# Antibody Fv variants against the molybdopterin synthase sulfur carrier subunit

The target was the molybdopterin synthase sulfur carrier subunit: MKILLFGIAKDIAGAPVIQVDAPVAKVAALKEHLYQQYPRLRELKSCMIAVNKVYATDDAALQPDDEIAVIPPVSGG

Starting Fv, numbered sequentially along each chain: VH: QVQLVQSGAEVKKPGASVKVSCKASGYNITDYELHWVRQAPGQGLEWVGWIEPYLDYSFYAQKFRGRVTMTRDTSISTAYMELSRLRSDDTAVYYCARVLGDDSMDDLAYWGRGTLVTVSS VL: QAVLTQPPSVSGAPGQRVTISCTGSSSNNIEDYDVQWYQQLPGTAPKLLIYGDDERPSGVPDRFSGSKSGTSASLAITGLQAEDEADYYCQSADENSLEVVFGGGTQLTVL

All structures and mutational effects were computed, and none was measured experimentally.

## CDR-H2 and the target's strands

Heavy-chain Glu52→Ile + Ser58→Glu was predicted to weaken binding. In the starting sequence, Glu52 lay against target Phe6, and the Ser58 backbone hydrogen-bonded to target Lys53. The mutant could not be placed reliably, leaving its contacts and each mutation's share of the loss unknown.

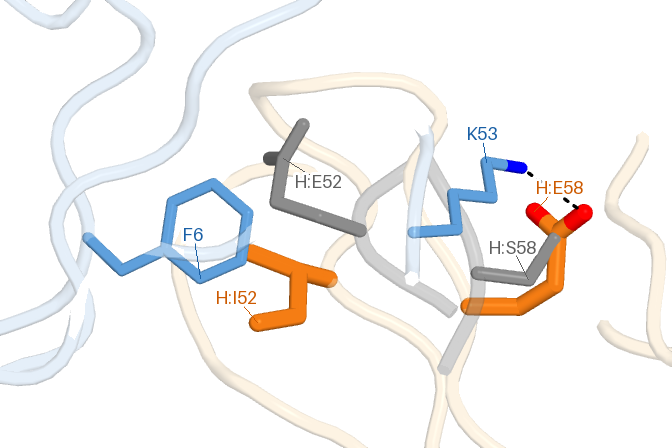
Heavy-chain Glu52→Ile + Ser58→Glu near target Phe6 and Lys53, with old side chains gray, new ones orange and target residues blue. Each close-up shows one of several predicted models, with close polar atoms joined by dashes; the text follows the consensus of the predictions, so the two can differ.

Heavy-chain Phe59→Glu + light-chain Ser97→Val came out behind in the prediction. Phe59 had rested on target Ile71, whereas Ser97 had no persistent partner. No dependable complex emerged, but a carboxylate would plausibly suit that hydrophobic surface less well than a ring.

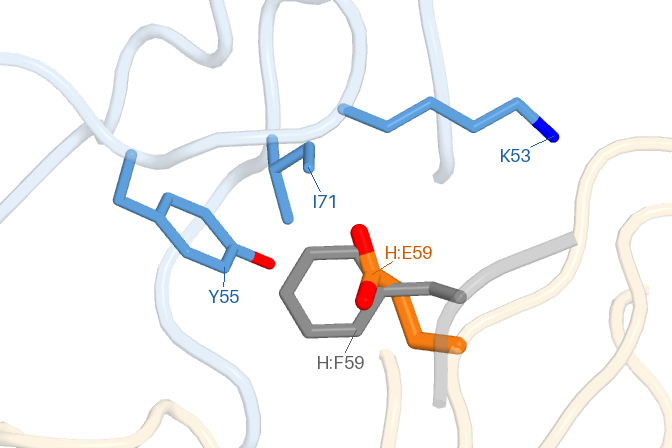
Heavy-chain Phe59→Glu with target Lys53, Tyr55 and Ile71.

## Around target Phe6, Pro73 and Val74

Light-chain Ala93→Ile was predicted to strengthen binding and entered the parent sequence. Alanine had contacted target Val74, while isoleucine only grazed target Pro73. The benefit may have been indirect, since heavy-chain Trp50 and Asp103 gained contacts with target Ile71 and Ile8, respectively, and heavy-chain Ser104 formed a hydrogen bond to the target Gly76 backbone.

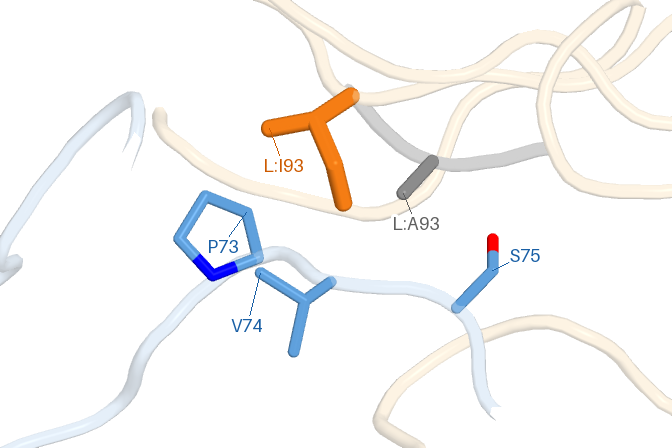
Light-chain Ala93→Ile with target Pro73, Val74 and Ser75.

Heavy-chain Met105→Gln was expected to reduce affinity sharply. Methionine had nestled against target Phe6, Gly7 and Pro72, with a main-chain hydrogen bond to target Val74. The mutant's placement was uncertain, but glutamine has a similar length, which suggested that this site needed nonpolar character.

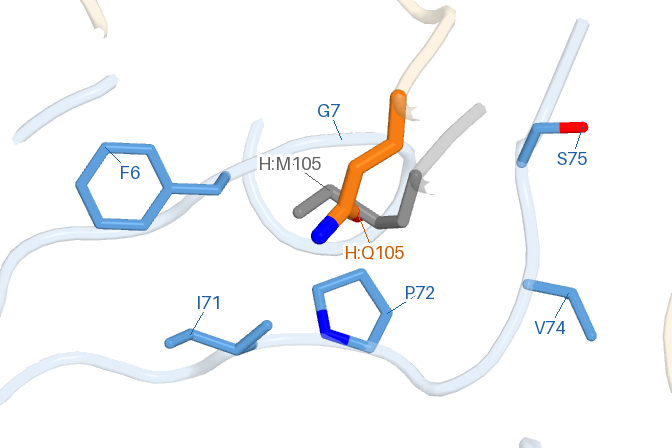
Heavy-chain Met105→Gln with target Phe6, Gly7, Pro72 and Val74.

Heavy-chain Leu55→Ser + light-chain Tyr33→Leu fell far behind in the prediction. Leu55 had covered target Leu4 and Phe6, and Tyr33 had met target Pro73. Reduced nonpolar coverage at either site could have been responsible, although no trustworthy structure was obtained.

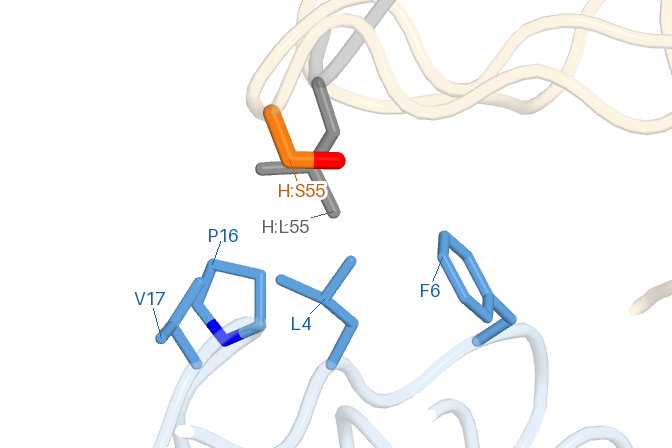
Heavy-chain Leu55→Ser with target Leu4, Phe6, Pro16 and Val17.

## CDR-L3 at target Met48 and Tyr55

Light-chain Leu98→Ala was predicted to strengthen binding greatly and was carried forward. Alanine kept leucine's contacts with target Met48 and Tyr55. Heavy-chain Phe59 exchanged target Tyr55 for Ala50, light-chain Tyr33 reached target Met48, and the light-chain Gly52 backbone hydrogen-bonded to target Ser75, although heavy-chain Ser58 lost its bond to target Lys53. The smaller side chain probably let neighboring loops settle closer.

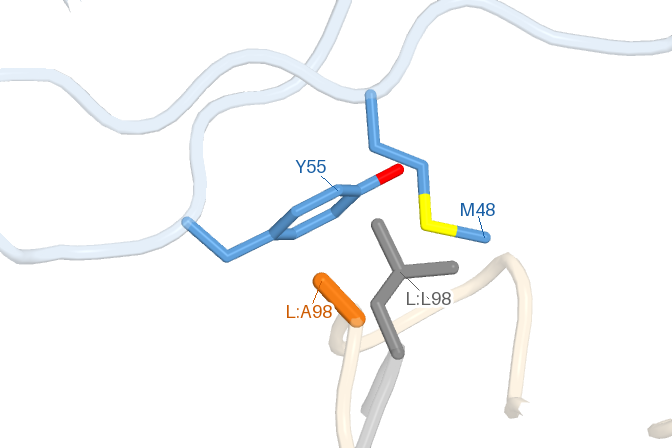
Light-chain Leu98→Ala with target Met48 and Tyr55.

Light-chain Ala98→Met came out far behind the new parent sequence in the prediction. Methionine reached target Pro73 as well as Met48 and Tyr55, but heavy-chain Phe59 lost target Ala50 and Ile71, and heavy-chain Met105 lost its backbone bond to target Val74. Bulk here appeared to add local contact at the expense of the wider fit.

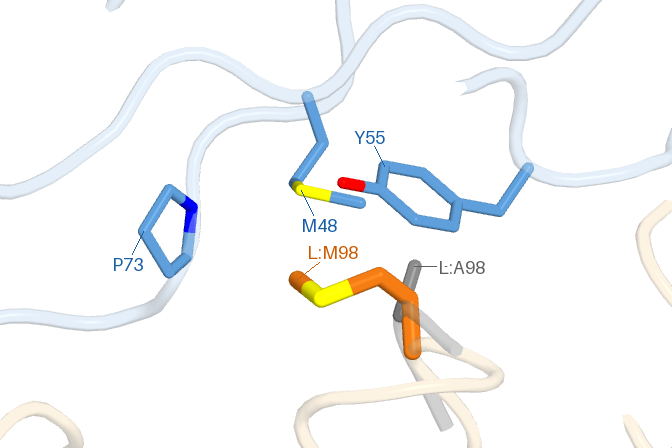
Light-chain Ala98→Met with target Met48, Tyr55 and Pro73.

## Heavy-chain loops at the target's helix and strands

Heavy-chain Asp103→Tyr + Asp106→Thr was expected to enhance affinity, and both mutations joined the parent sequence. Asp103 had contacted target Ile8 but sat near the like-charged target Asp11. Tyrosine lay against both residues, although the backbone bond to Ile8 was lost. Position 106 only skimmed target Val74 and Ser75, before and after. Relief of charge repulsion was a plausible cause, but neither mutation was tested alone.

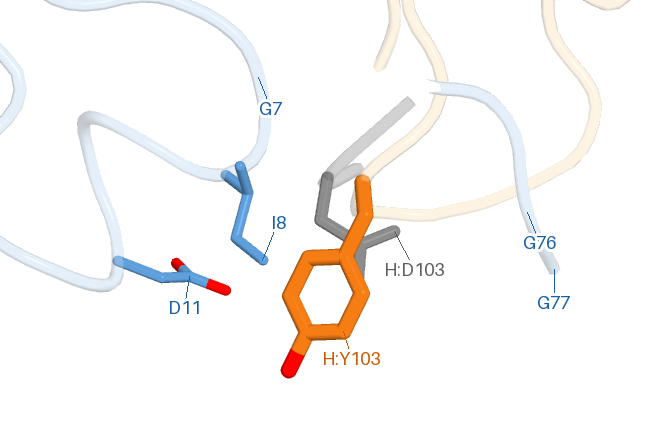
Heavy-chain Asp103→Tyr with target Gly7, Ile8 and Asp11.

Heavy-chain Tyr57→Leu + Tyr103→Leu was predicted to weaken binding severely. Tyr57 had spanned target Leu4, Phe6, Lys53, Glu67 and Ala69, while Tyr103 had covered target Ile8 and Asp11. The mutant's binding mode was unresolved, but leucine may have been too small to replace one or both rings.

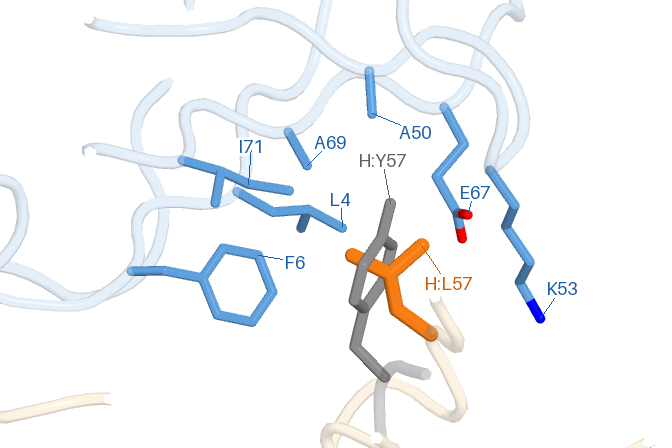
Heavy-chain Tyr57→Leu with target Leu4, Phe6, Lys53, Glu67 and Ala69.

Heavy-chain Glu52→Asp left predicted binding essentially unchanged and was not retained. The shorter acid still touched target Phe6, and heavy-chain Tyr54 picked up target Pro16. Either acidic side chain seemed to fit.

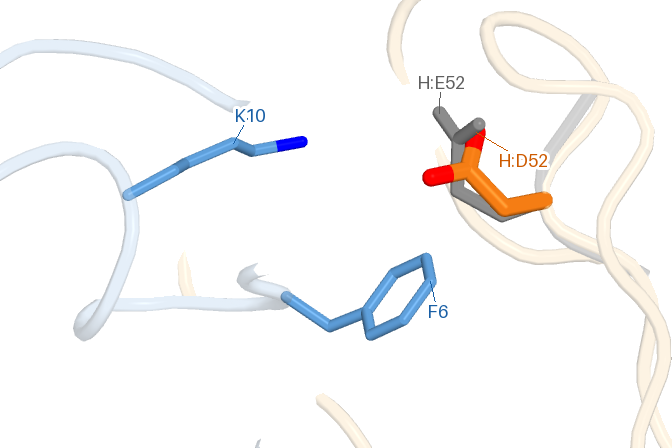
Heavy-chain Glu52→Asp with target Phe6 and Lys10.

For heavy-chain Tyr57→Leu + Gly101→Ser, a large drop in affinity was expected. Gly101 had sat at the edge of target Gly76 and Gly77, and the mutant could not be modelled with confidence. The recurrence of Tyr57→Leu in a large loss pointed to the value of that ring's broad coverage, without isolating it.

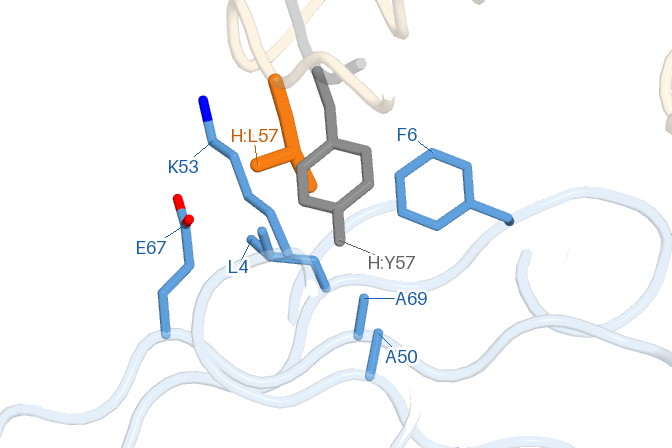
Heavy-chain Tyr57→Leu with target Leu4, Phe6, Ala50, Lys53, Glu67 and Ala69.

Heavy-chain Trp50→Met + Tyr103→His finished far behind in the prediction. Trp50 had bridged target Phe6 and Ile71, and Tyr103 had lain on target Ile8 and Asp11. Both replacements offered less surface for packing, a possible explanation that the poorly defined complex could not confirm.

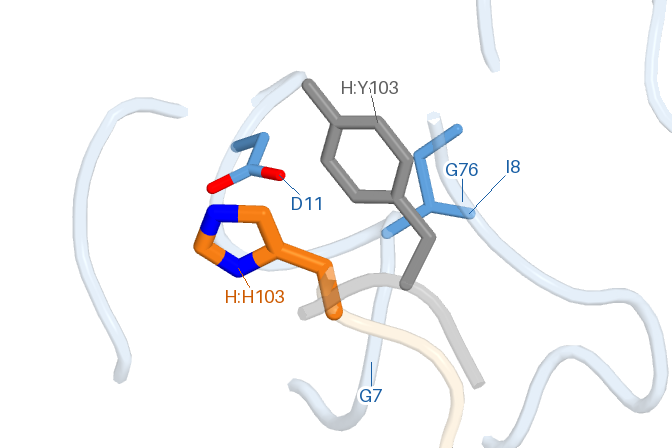
Heavy-chain Tyr103→His with target Gly7, Ile8, Asp11 and Gly76.

## The target's C-terminal tail and Tyr55

Light-chain Gly52→Leu + Glu95→Tyr was predicted to weaken binding substantially. The original residues had made backbone hydrogen bonds to target Ser75 and Tyr55, respectively. Leucine instead pressed against Ser75, and tyrosine only brushed target Met48 and Tyr55. The larger side chains may have pushed the backbone out of bonding range.

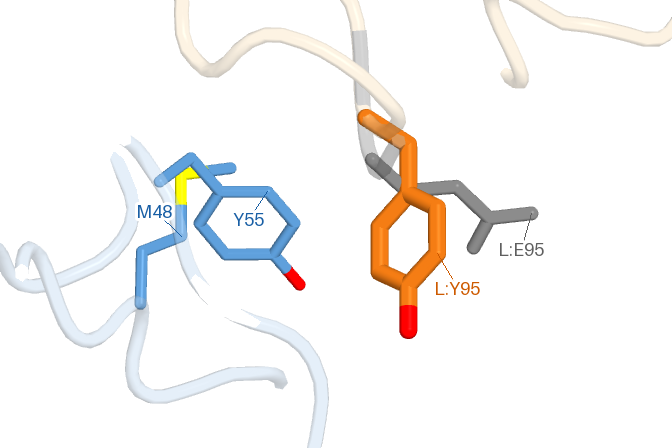
Light-chain Glu95→Tyr with target Met48 and Tyr55.

Heavy-chain Asp107→Lys + light-chain Ala98→Ile was expected to reduce affinity greatly. Asp107 had contacted target Ser75 and hydrogen-bonded to the target Gly76 backbone, whereas lysine hardly reached Ser75. Ile98 kept target Met48 but traded Tyr55 for Ile71. Heavy-chain Phe59 lost target Ala50 and Lys53, and heavy-chain Ser104 lost its bond to target Gly76. Both a looser hold on the tail and crowding at position 98 could have contributed.

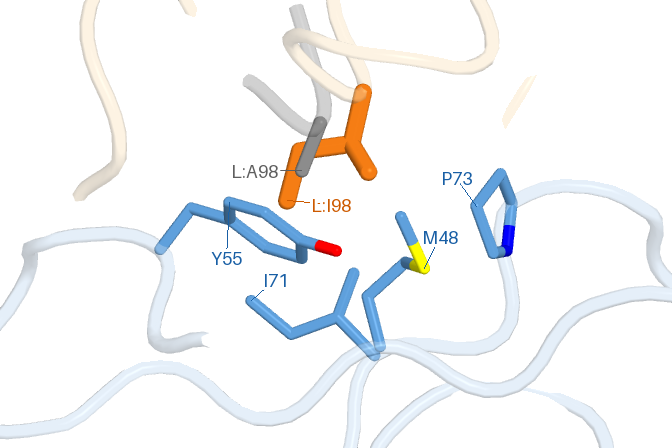
Light-chain Ala98→Ile with target Met48, Tyr55, Ile71 and Pro73.

## The target's N-terminal region and neighboring contacts

Heavy-chain Ile29→Phe + Glu33→Ile came out ahead in the prediction, and this mutant became the parent sequence. Glu33 had lightly touched target Phe6 and Gly7, but Ile29 and both new CDR-H1 residues lacked stable target contacts, so direct interactions did not explain the gain. Adjacent loops may have shifted, as heavy-chain Leu55 reached target Val17 and heavy-chain Tyr103 added target Gly7 and Lys10.

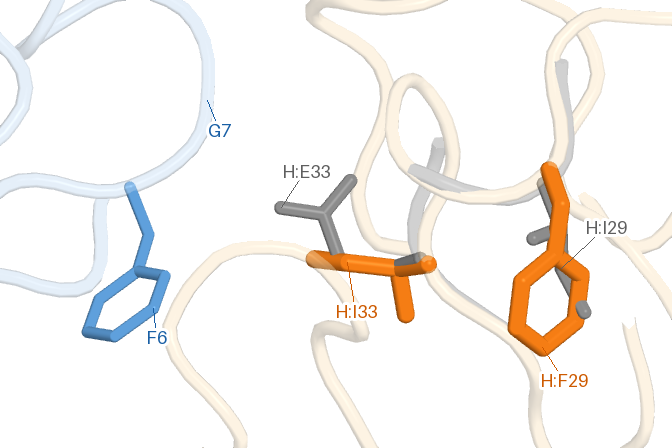
Heavy-chain Ile29→Phe + Glu33→Ile with target Phe6 and Gly7.

Heavy-chain Tyr103→Asn + light-chain Ala98→Met was predicted to weaken binding. Asparagine preserved the hydrogen bond to target Asp11 and the contacts with Gly7 and Ile8, but no longer lay across Lys10 and Asp11. Met98 again reached target Pro73 while heavy-chain Phe59 lost target Ala50, consistent with the crowding inferred earlier.

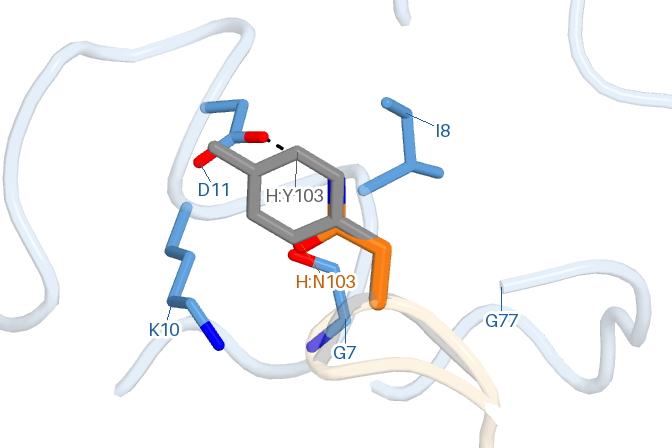
Heavy-chain Tyr103→Asn with target Gly7, Ile8, Lys10 and Asp11.

Lower affinity was expected for heavy-chain Leu55→Lys + Asp107→Asn. Lysine kept leucine's contacts, added target Pro16 and hydrogen-bonded to the target Leu5 backbone. Asn107, however, lacked aspartate's bond to target Gly76, and heavy-chain Ser104 and Met105 lost theirs to target Gly76 and Val74. Losses along the tail apparently outweighed the added contacts.

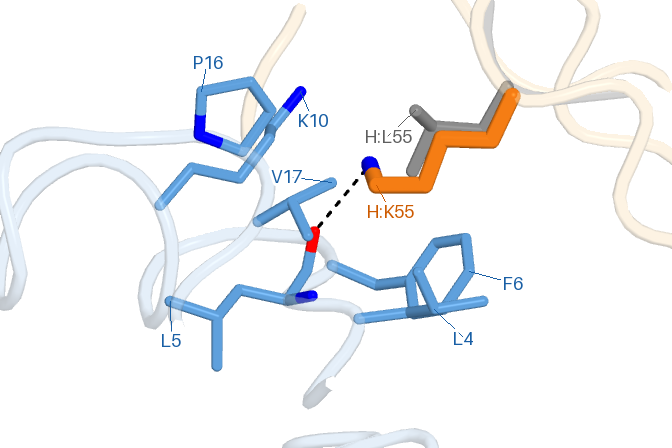
Heavy-chain Leu55→Lys with target Leu4, Leu5, Phe6, Pro16 and Val17.

Heavy-chain Tyr103→Phe + light-chain Ile93→Val came out about level in the prediction and was not adopted. Phenylalanine covered the same target residues as tyrosine and lost the hydrogen bond to Asp11, perhaps offset by new backbone bonds with target Ile8 and Gly77. Valine preserved isoleucine's contacts with target Met48 and Pro73.

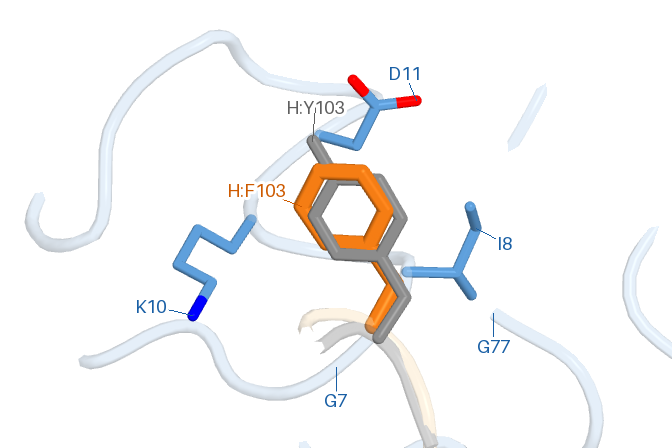
Heavy-chain Tyr103→Phe with target Gly7, Ile8, Lys10, Asp11 and Gly77.

## The interface as a whole

The best design carried heavy-chain Ile29→Phe + Glu33→Ile + Asp103→Tyr + Asp106→Thr and light-chain Ala93→Ile + Leu98→Ala. It came out far ahead of the starting sequence in the prediction, with a confidently modelled interface.

Its sequence was: VH: QVQLVQSGAEVKKPGASVKVSCKASGYNFTDYILHWVRQAPGQGLEWVGWIEPYLDYSFYAQKFRGRVTMTRDTSISTAYMELSRLRSDDTAVYYCARVLGDYSMTDLAYWGRGTLVTVSS VL: QAVLTQPPSVSGAPGQRVTISCTGSSSNNIEDYDVQWYQQLPGTAPKLLIYGDDERPSGVPDRFSGSKSGTSASLAITGLQAEDEADYYCQSIDENSAEVVFGGGTQLTVL

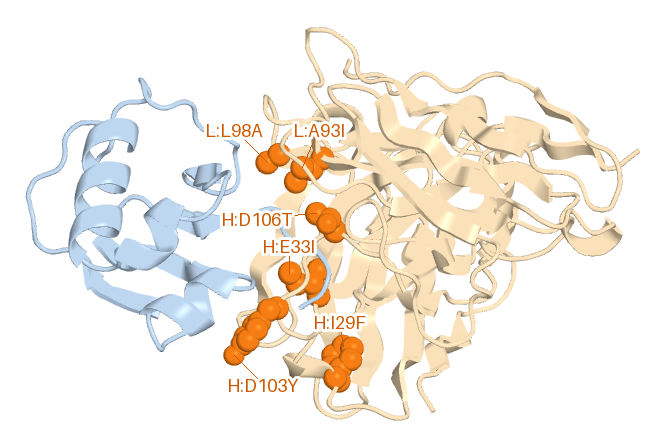
The final complex, with the target pale blue, the binder pale orange and side chains that differ from the start as orange spheres.

The predictions favored hydrophobic coverage of target Phe6 and its surroundings by heavy-chain Trp50, Leu55, Tyr57 and Met105, with Phe59 alongside, although only Met105 was tested alone. Near target Asp11, they favored an uncharged aromatic ring, tyrosine or phenylalanine, at heavy-chain position 103. Around target Met48, they favored a small alanine at light-chain position 98 and a branched hydrophobic residue at 93. The preferred design held the target's tail through hydrogen bonds from heavy-chain Ser104 and Asp107 and light-chain Asp34, Gln36 and Gly52, and its CDR-H1 pair seemed to help indirectly.

The changes to avoid, as predicted, were a polar replacement for heavy-chain Met105 and bulk at light-chain position 98. Paired mutations also argued against an acid beside target Asp11, smaller substitutes for the interface aromatics, and replacements that cost hydrogen bonds to the tail.